Client: The target is inosine 5-monophosphate dehydrogenase from Roseobacteraceae.

Target sequence: MTTELRVRKIMTPDFVRLTRDVPIRRAVAQLVDQAASAAPVIDADDTLCGILTQKDCFGPVLEASYYQEWRGVVADFMTEGVVWVEAGQDVVGVAQTMMTSPHREFPVLENGKLVGLLSRAAVLAALSRAG

Starting nanobody, numbered sequentially: QVQLQESGGGLVQAGGSLRLSCAVSGSSVSSYQNGWYRQAPGKQREFVASINVGGNTLYRDSVKGRFTISRDNAKNTVYLQMNSLKPEDTAVYYCNAVDPLAPPKSEDYAYWGQGTQVTVSS

Predicted structure:
């Protein structure tokens, strides 16, 4: 029995990721096709710069439905100032943050590199098995 | 009300150094994820560095090893130490404070300074 559970053990390394300039229609399709609730956004320097959630997509989807025309790119709808966690971070500490946080998912970084996505569901599942 | 004020910009020769400061008022700096962004004329604002509530840092690849973000809770100030400056680092630098407990895109999610100019001559 290890003494601490780490984010890297429960994160998903296989997640939708987007770049700033991807047309929003394509980004919505990727989220829907992969059943993803969120996707981290990287810039041309491969640096994490935002996150796009399904909630962020409702505006452009409704606009496209009404006007029969898709407009904009990921950067227009994403959240800047992304809150992230470290792959080596303790899962109990993240769970405590999640008790008061509106975020359902966090990009996971390791040595400045985007390596995964951590969901609220994954944290809850992991902690329920440890008890 | 949370307010941020950058200082420390200026003109510097390539290879030189500058230290930017971001003074935070109206709340404790320790409650936020703090970041530095920059915008050159004709370009989109780009991420430079951030430090989260837990003290972990993230850097844009092109500045990693040259720039260091830090936070001094006693002075309620965030710093960006910029070494080995290059002409391509020329931009207006902005600091921000993100409340990790506020809903994204809410009025209370992110606070921004008005920027400080950094110019690196060759």

Consultant: Every structure and binding outcome here comes from computation, not experiment.

Client: Is a nanobody with Q33K and T57F predicted to be a better, worse or equivalent binder?

Consultant: Far worse, with no reliable pose. In the parent sequence, Gln33 in CDR1 hydrogen-bonds to the target's Val82 backbone and rests against its Trp84, while Thr57 in CDR2 only grazes the target. Losing the glutamine may be the cause, but the changes cannot be separated.

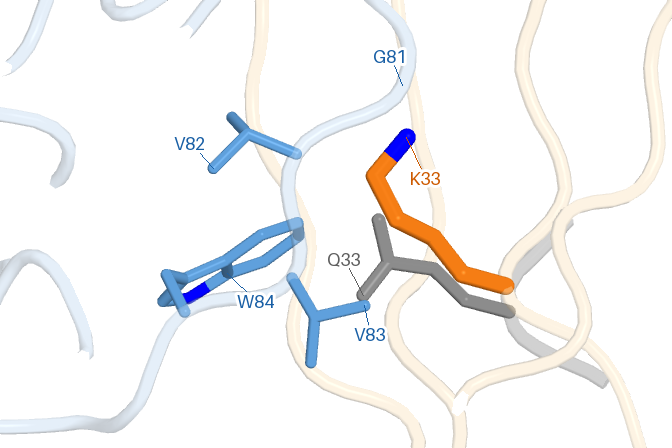
Q33K near target Val82 and Trp84, with the old side chain gray, the new one orange and target residues blue. The close-ups each come from a single predicted structure, whose polar contacts are dashed; a bond that most other predictions lack is treated as absent in the text.

Client: Would the L101V, P104A variant bind more tightly or more loosely?

Consultant: More loosely, by prediction. In CDR3, Val101 keeps leucine's contact with target Thr100 and adds Ser101. Pro104 lies against target Thr79, Pro102 and His103, whereas alanine reaches only Thr79, which may leave that patch underfilled.

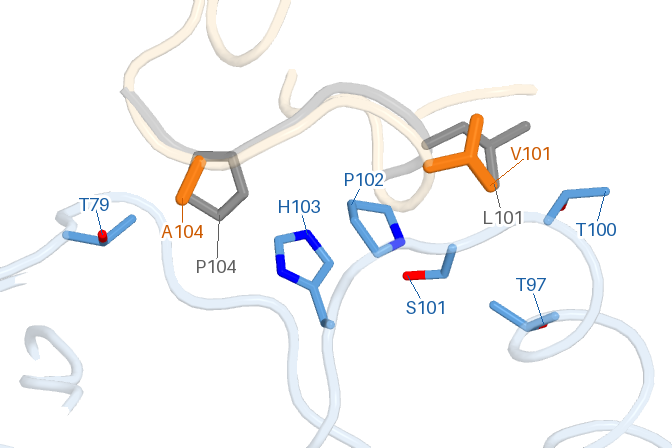
L101V and P104A near target Thr79, Thr100, Pro102 and His103.

Client: With S50R and Y59E, would the complex be more or less stable?

Consultant: Less stable, as modelled. In CDR2, Arg50 touches target Trp84 as serine does, and Glu59 loses only tyrosine's faint contact with target Thr47. Such small differences do not explain the decline.

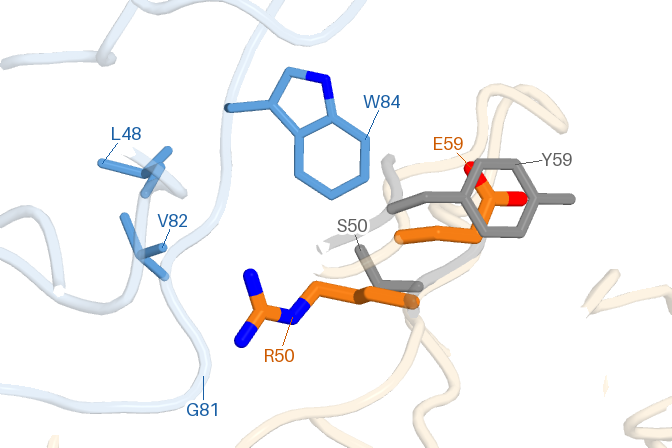
S50R and Y59E, with target Leu48, Val82 and Trp84.

Client: Up, down or flat: what do L101V and K105R do to binding?

Consultant: Sharply down, in the prediction. Val101 still meets target Thr100. Lys105 in CDR3 forms a salt bridge with target Asp56, hydrogen-bonds to the Phe77 backbone and touches Thr79, but arginine holds none of these. The charge is unchanged, so the site probably depends on lysine's shape.

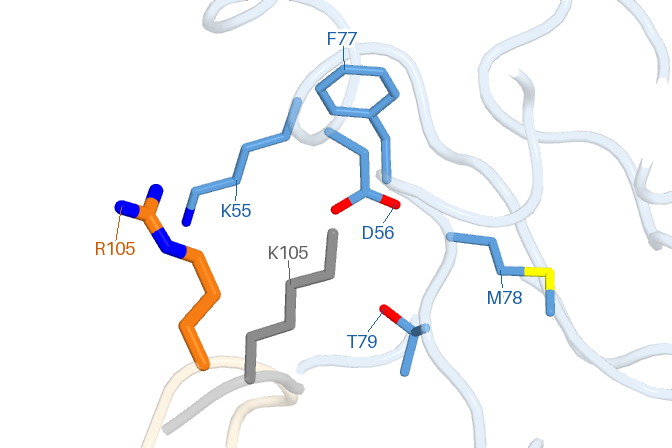
K105R near target Asp56, Phe77 and Thr79.

Client: How would binding shift with Q33E and P104L?

Consultant: It is predicted to weaken greatly, and no trustworthy pose emerges. The variant gives up both Gln33, with its bond to target Val82, and Pro104, which sits on target His103. Glutamate cannot normally donate a hydrogen bond as glutamine does, a possible reason.

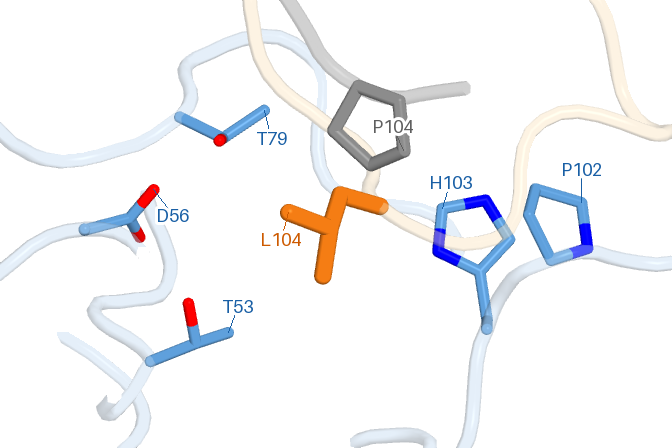
P104L laid onto the parent's pose, near target Thr79, Pro102 and His103.

Client: Do L58A and L101R leave the target bound more firmly?

Consultant: Yes, more firmly as computed, so this becomes the parent sequence. Ala58 in CDR2 keeps leucine's contact with target Trp84 but drops Leu109 and Gly112, while Arg101 still meets target Thr100. The binder's Gln33 and Ser50 gain hydrogen bonds to the tryptophan, although some framework bonds to target Asp43 and Asp45 disappear. The smaller residue may let the binder settle around Trp84, but neither change is isolated.

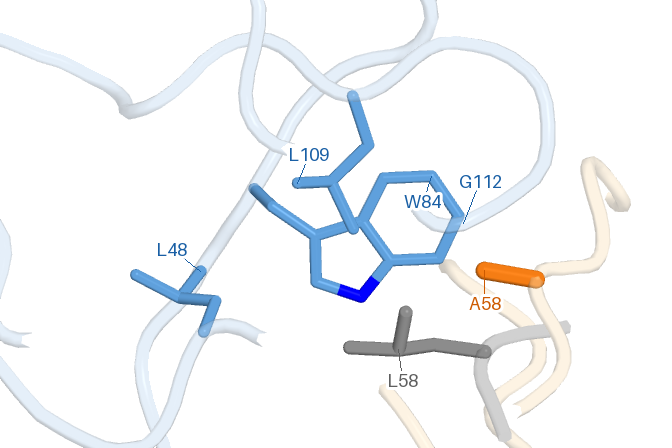
L58A near target Trp84, Leu109 and Gly112.

Client: Do N96S and Y109W make a better, worse or equivalent binder?

Consultant: A worse one, by prediction. In CDR3, Ser96 loses asparagine's light touch on target Gly81. Trp109 covers target Thr79, Val83 and His103 as tyrosine does, but its backbone partner for hydrogen bonding moves from Gly81 to Glu80. That geometry may be less favorable.

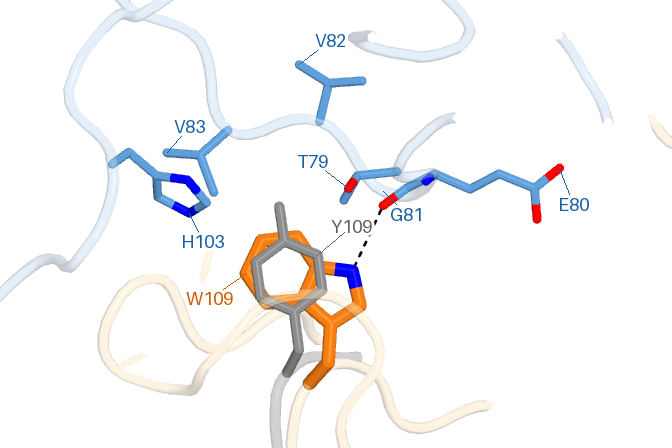
Y109W near target Thr79, Glu80, Gly81 and His103.

Client: Would G54A with P104Y bind more tightly or more loosely?

Consultant: More tightly in the model, and both changes carry forward. Tyr104 keeps proline's contacts with target Thr79 and His103 and extends to Ile51, Thr53 and Val82. Ala54 in CDR2 just brushes target Gln89, where glycine has no lasting contact. A larger side chain covering that partly nonpolar patch plausibly helps, though the alanine may contribute.

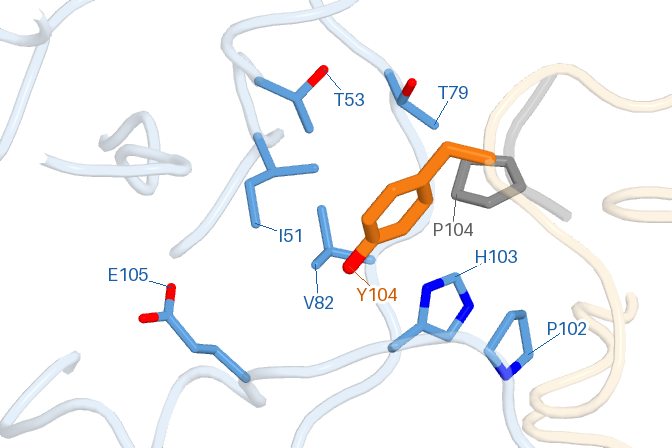
P104Y near target Ile51, Thr53, Thr79, Val82 and His103.

Client: Would Q33F and V98H make the complex more or less stable?

Consultant: Less stable, as computed. Phe33 lies against target Val83 and Trp84 but cannot make glutamine's hydrogen bonds to the Val82 and Trp84 backbone. His98 in CDR3 touches target Gly81, as valine does. Each replacement of Gln33 accompanies a decline, suggesting that its amide matters.

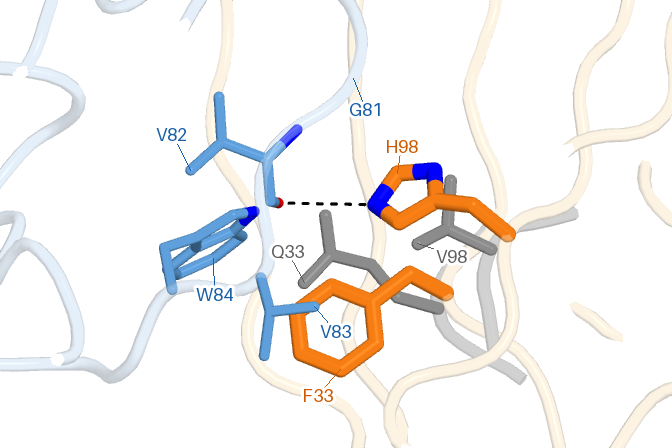
Q33F and V98H near target Gly81, Val82, Val83 and Trp84.

Client: Is binding up, down or flat with S50L and N52D?

Consultant: Flat, by prediction, so the parent sequence stays. Both CDR2 positions still touch target Trp84 but lose their hydrogen bonds to it. New framework contacts with target Thr47 and Gly112 may compensate.

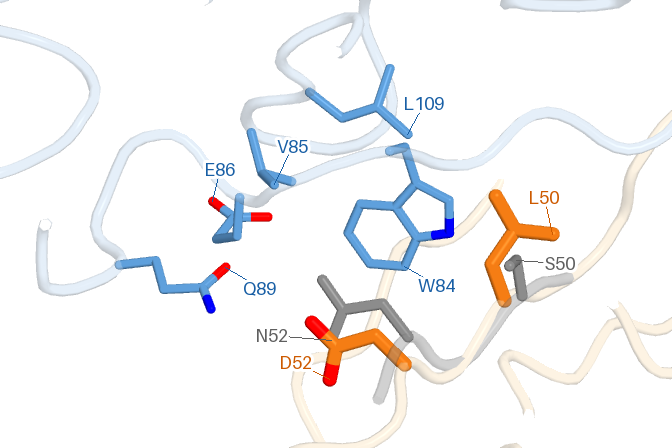
N52D and S50L near target Trp84 and Gln89.

Client: How would binding shift with N56I and N96R?

Consultant: It is not expected to shift much, and neither change is kept. Ile56 in CDR2 adds target Gln89 to asparagine's contacts with Trp84 and Glu86. Arg96 hydrogen-bonds to the backbone of target Glu80 and Gly81, where asparagine hardly reaches. However, the binder's Arg45 loses its salt bridge to Glu80, so gains and losses may cancel.

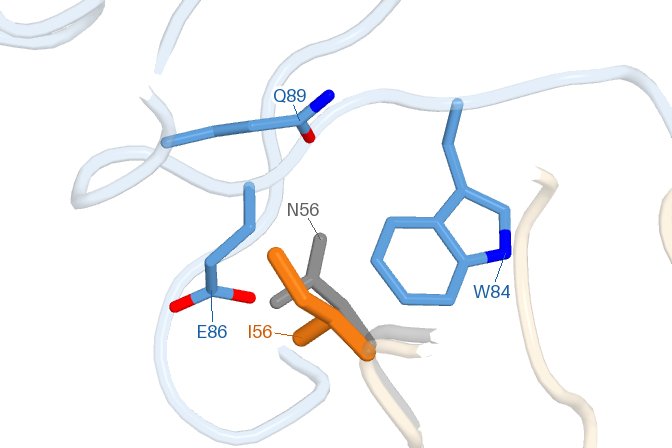
N56I near target Trp84, Glu86 and Gln89.

Client: Do T57I and Y104L leave the target bound more firmly?

Consultant: No, about as firmly in the prediction, so the parent sequence stands. Ile57 is as peripheral as threonine. Leu104 gives up target Thr53 and Val82 but retains Ile51, Thr79 and His103, so an aromatic ring seems unnecessary. That also points to Q33E as the likelier problem in the Q33E, P104L variant.

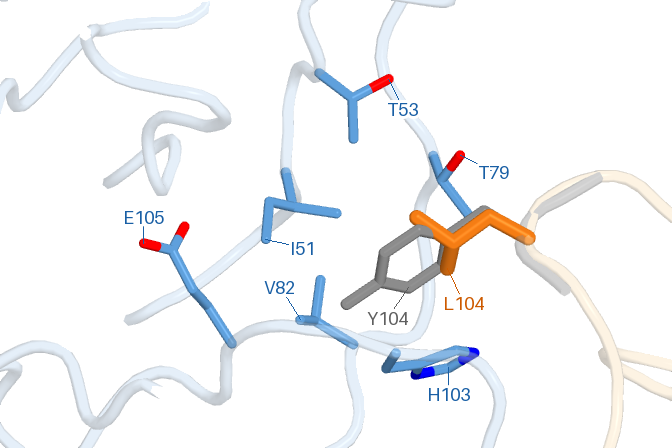
Y104L near target Ile51, Thr53, Thr79 and His103.

Client: Do Y104D and K105Y give a better, worse or equivalent binder?

Consultant: A far worse one, as modelled. Asp104 only skims the patch that tyrosine covers. Tyr105 leans on target Lys55, abandoning lysine's bonds to Asp56 and Phe77. Either the lost packing or the lost salt bridge could be responsible.

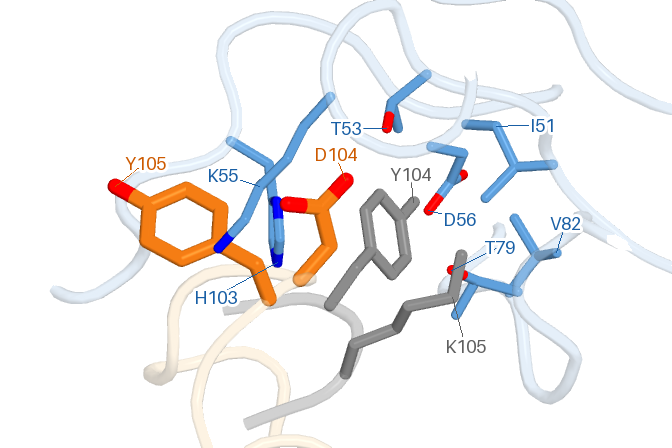
Y104D and K105Y near target Ile51, Lys55, Asp56 and His103.

Client: Would N52D with A58Y bind more tightly or more loosely?

Consultant: More loosely, by prediction. Asp52 again loses asparagine's bond to the target's Trp84 backbone. Tyr58 reaches beyond alanine's contact with Trp84 to target Thr47, Leu48, Leu109 and Gly112, and hydrogen-bonds to the Leu48 backbone. Since N52D is tolerated alongside S50L, bulk at 58 is the likelier culprit, despite the extra contacts.

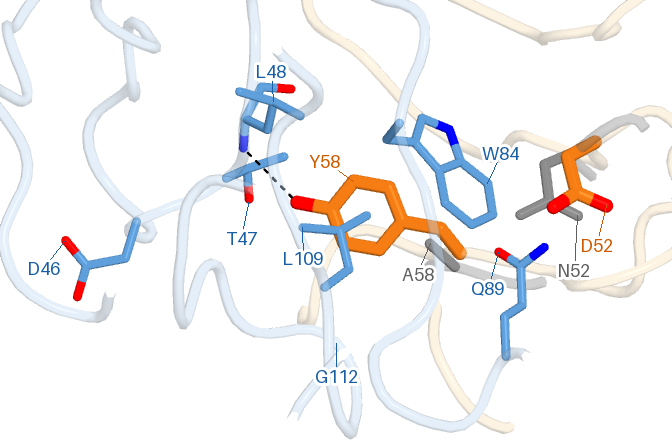
A58Y and N52D near target Thr47, Leu48, Trp84 and Leu109.

Client: Would V98I and A110L make the complex more or less stable?

Consultant: More stable, as computed, and both changes are kept. Ile98 extends valine's contact with target Gly81 to Val82 and Val83. Leu110 in CDR3 rests against target Glu80, where alanine makes no lasting contact. The added nonpolar packing may outweigh the lost salt bridge between the binder's Arg45 and Glu80.

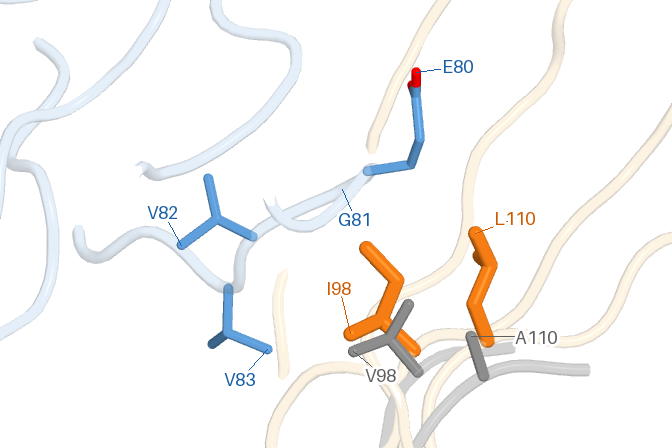
V98I and A110L near target Glu80, Gly81, Val82 and Val83.

Client: Which design comes out best overall?

Consultant: The one carrying G54A, L58A, V98I, L101R, P104Y and A110L. It is predicted to bind far better than the start, with a confidently modelled interface.

Its sequence is: QVQLQESGGGLVQAGGSLRLSCAVSGSSVSSYQNGWYRQAPGKQREFVASINVAGNTAYRDSVKGRFTISRDNAKNTVYLQMNSLKPEDTAVYYCNAIDPRAPYKSEDYLYWGQGTQVTVSS

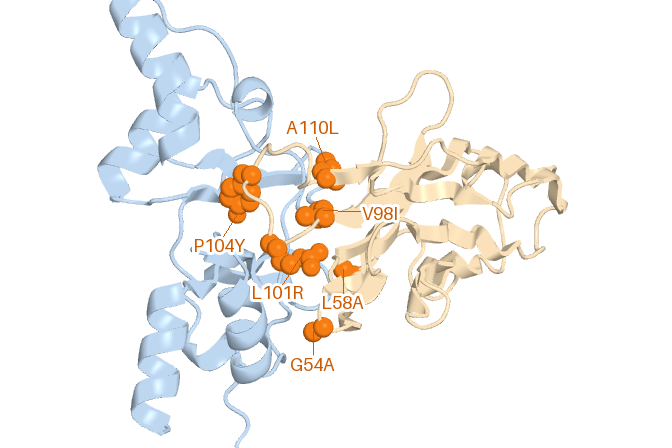
The whole final complex, with the target pale blue, the binder pale orange and the changed side chains as orange spheres.

Client: What does this target want from a binder?

Consultant: The predictions favor a binder that covers the target's stretch from Thr79 to Trp84, combining backbone hydrogen bonds with nonpolar packing. On the binder, they favor glutamine at 33 to bond with the Val82 and Trp84 backbone, and lysine at 105 to meet target Asp56 and Phe77. Position 104 suits a large, mostly nonpolar side chain, tyrosine or leucine, against target Ile51, Thr79 and His103. Tyr109, Ile98 and Leu110 suit the surface around target Gly81, and a small residue at 58 suits the space beside Trp84. Positions 50, 52 and 56 tolerate some substitution.

The predictions argue against replacing Gln33 or Lys105, even with arginine for the lysine, and against alanine or aspartate at 104, tyrosine at 58 and tryptophan at 109. Because the changes come in pairs, each preference is an inference, and extra contacts alone do not guarantee better predicted binding.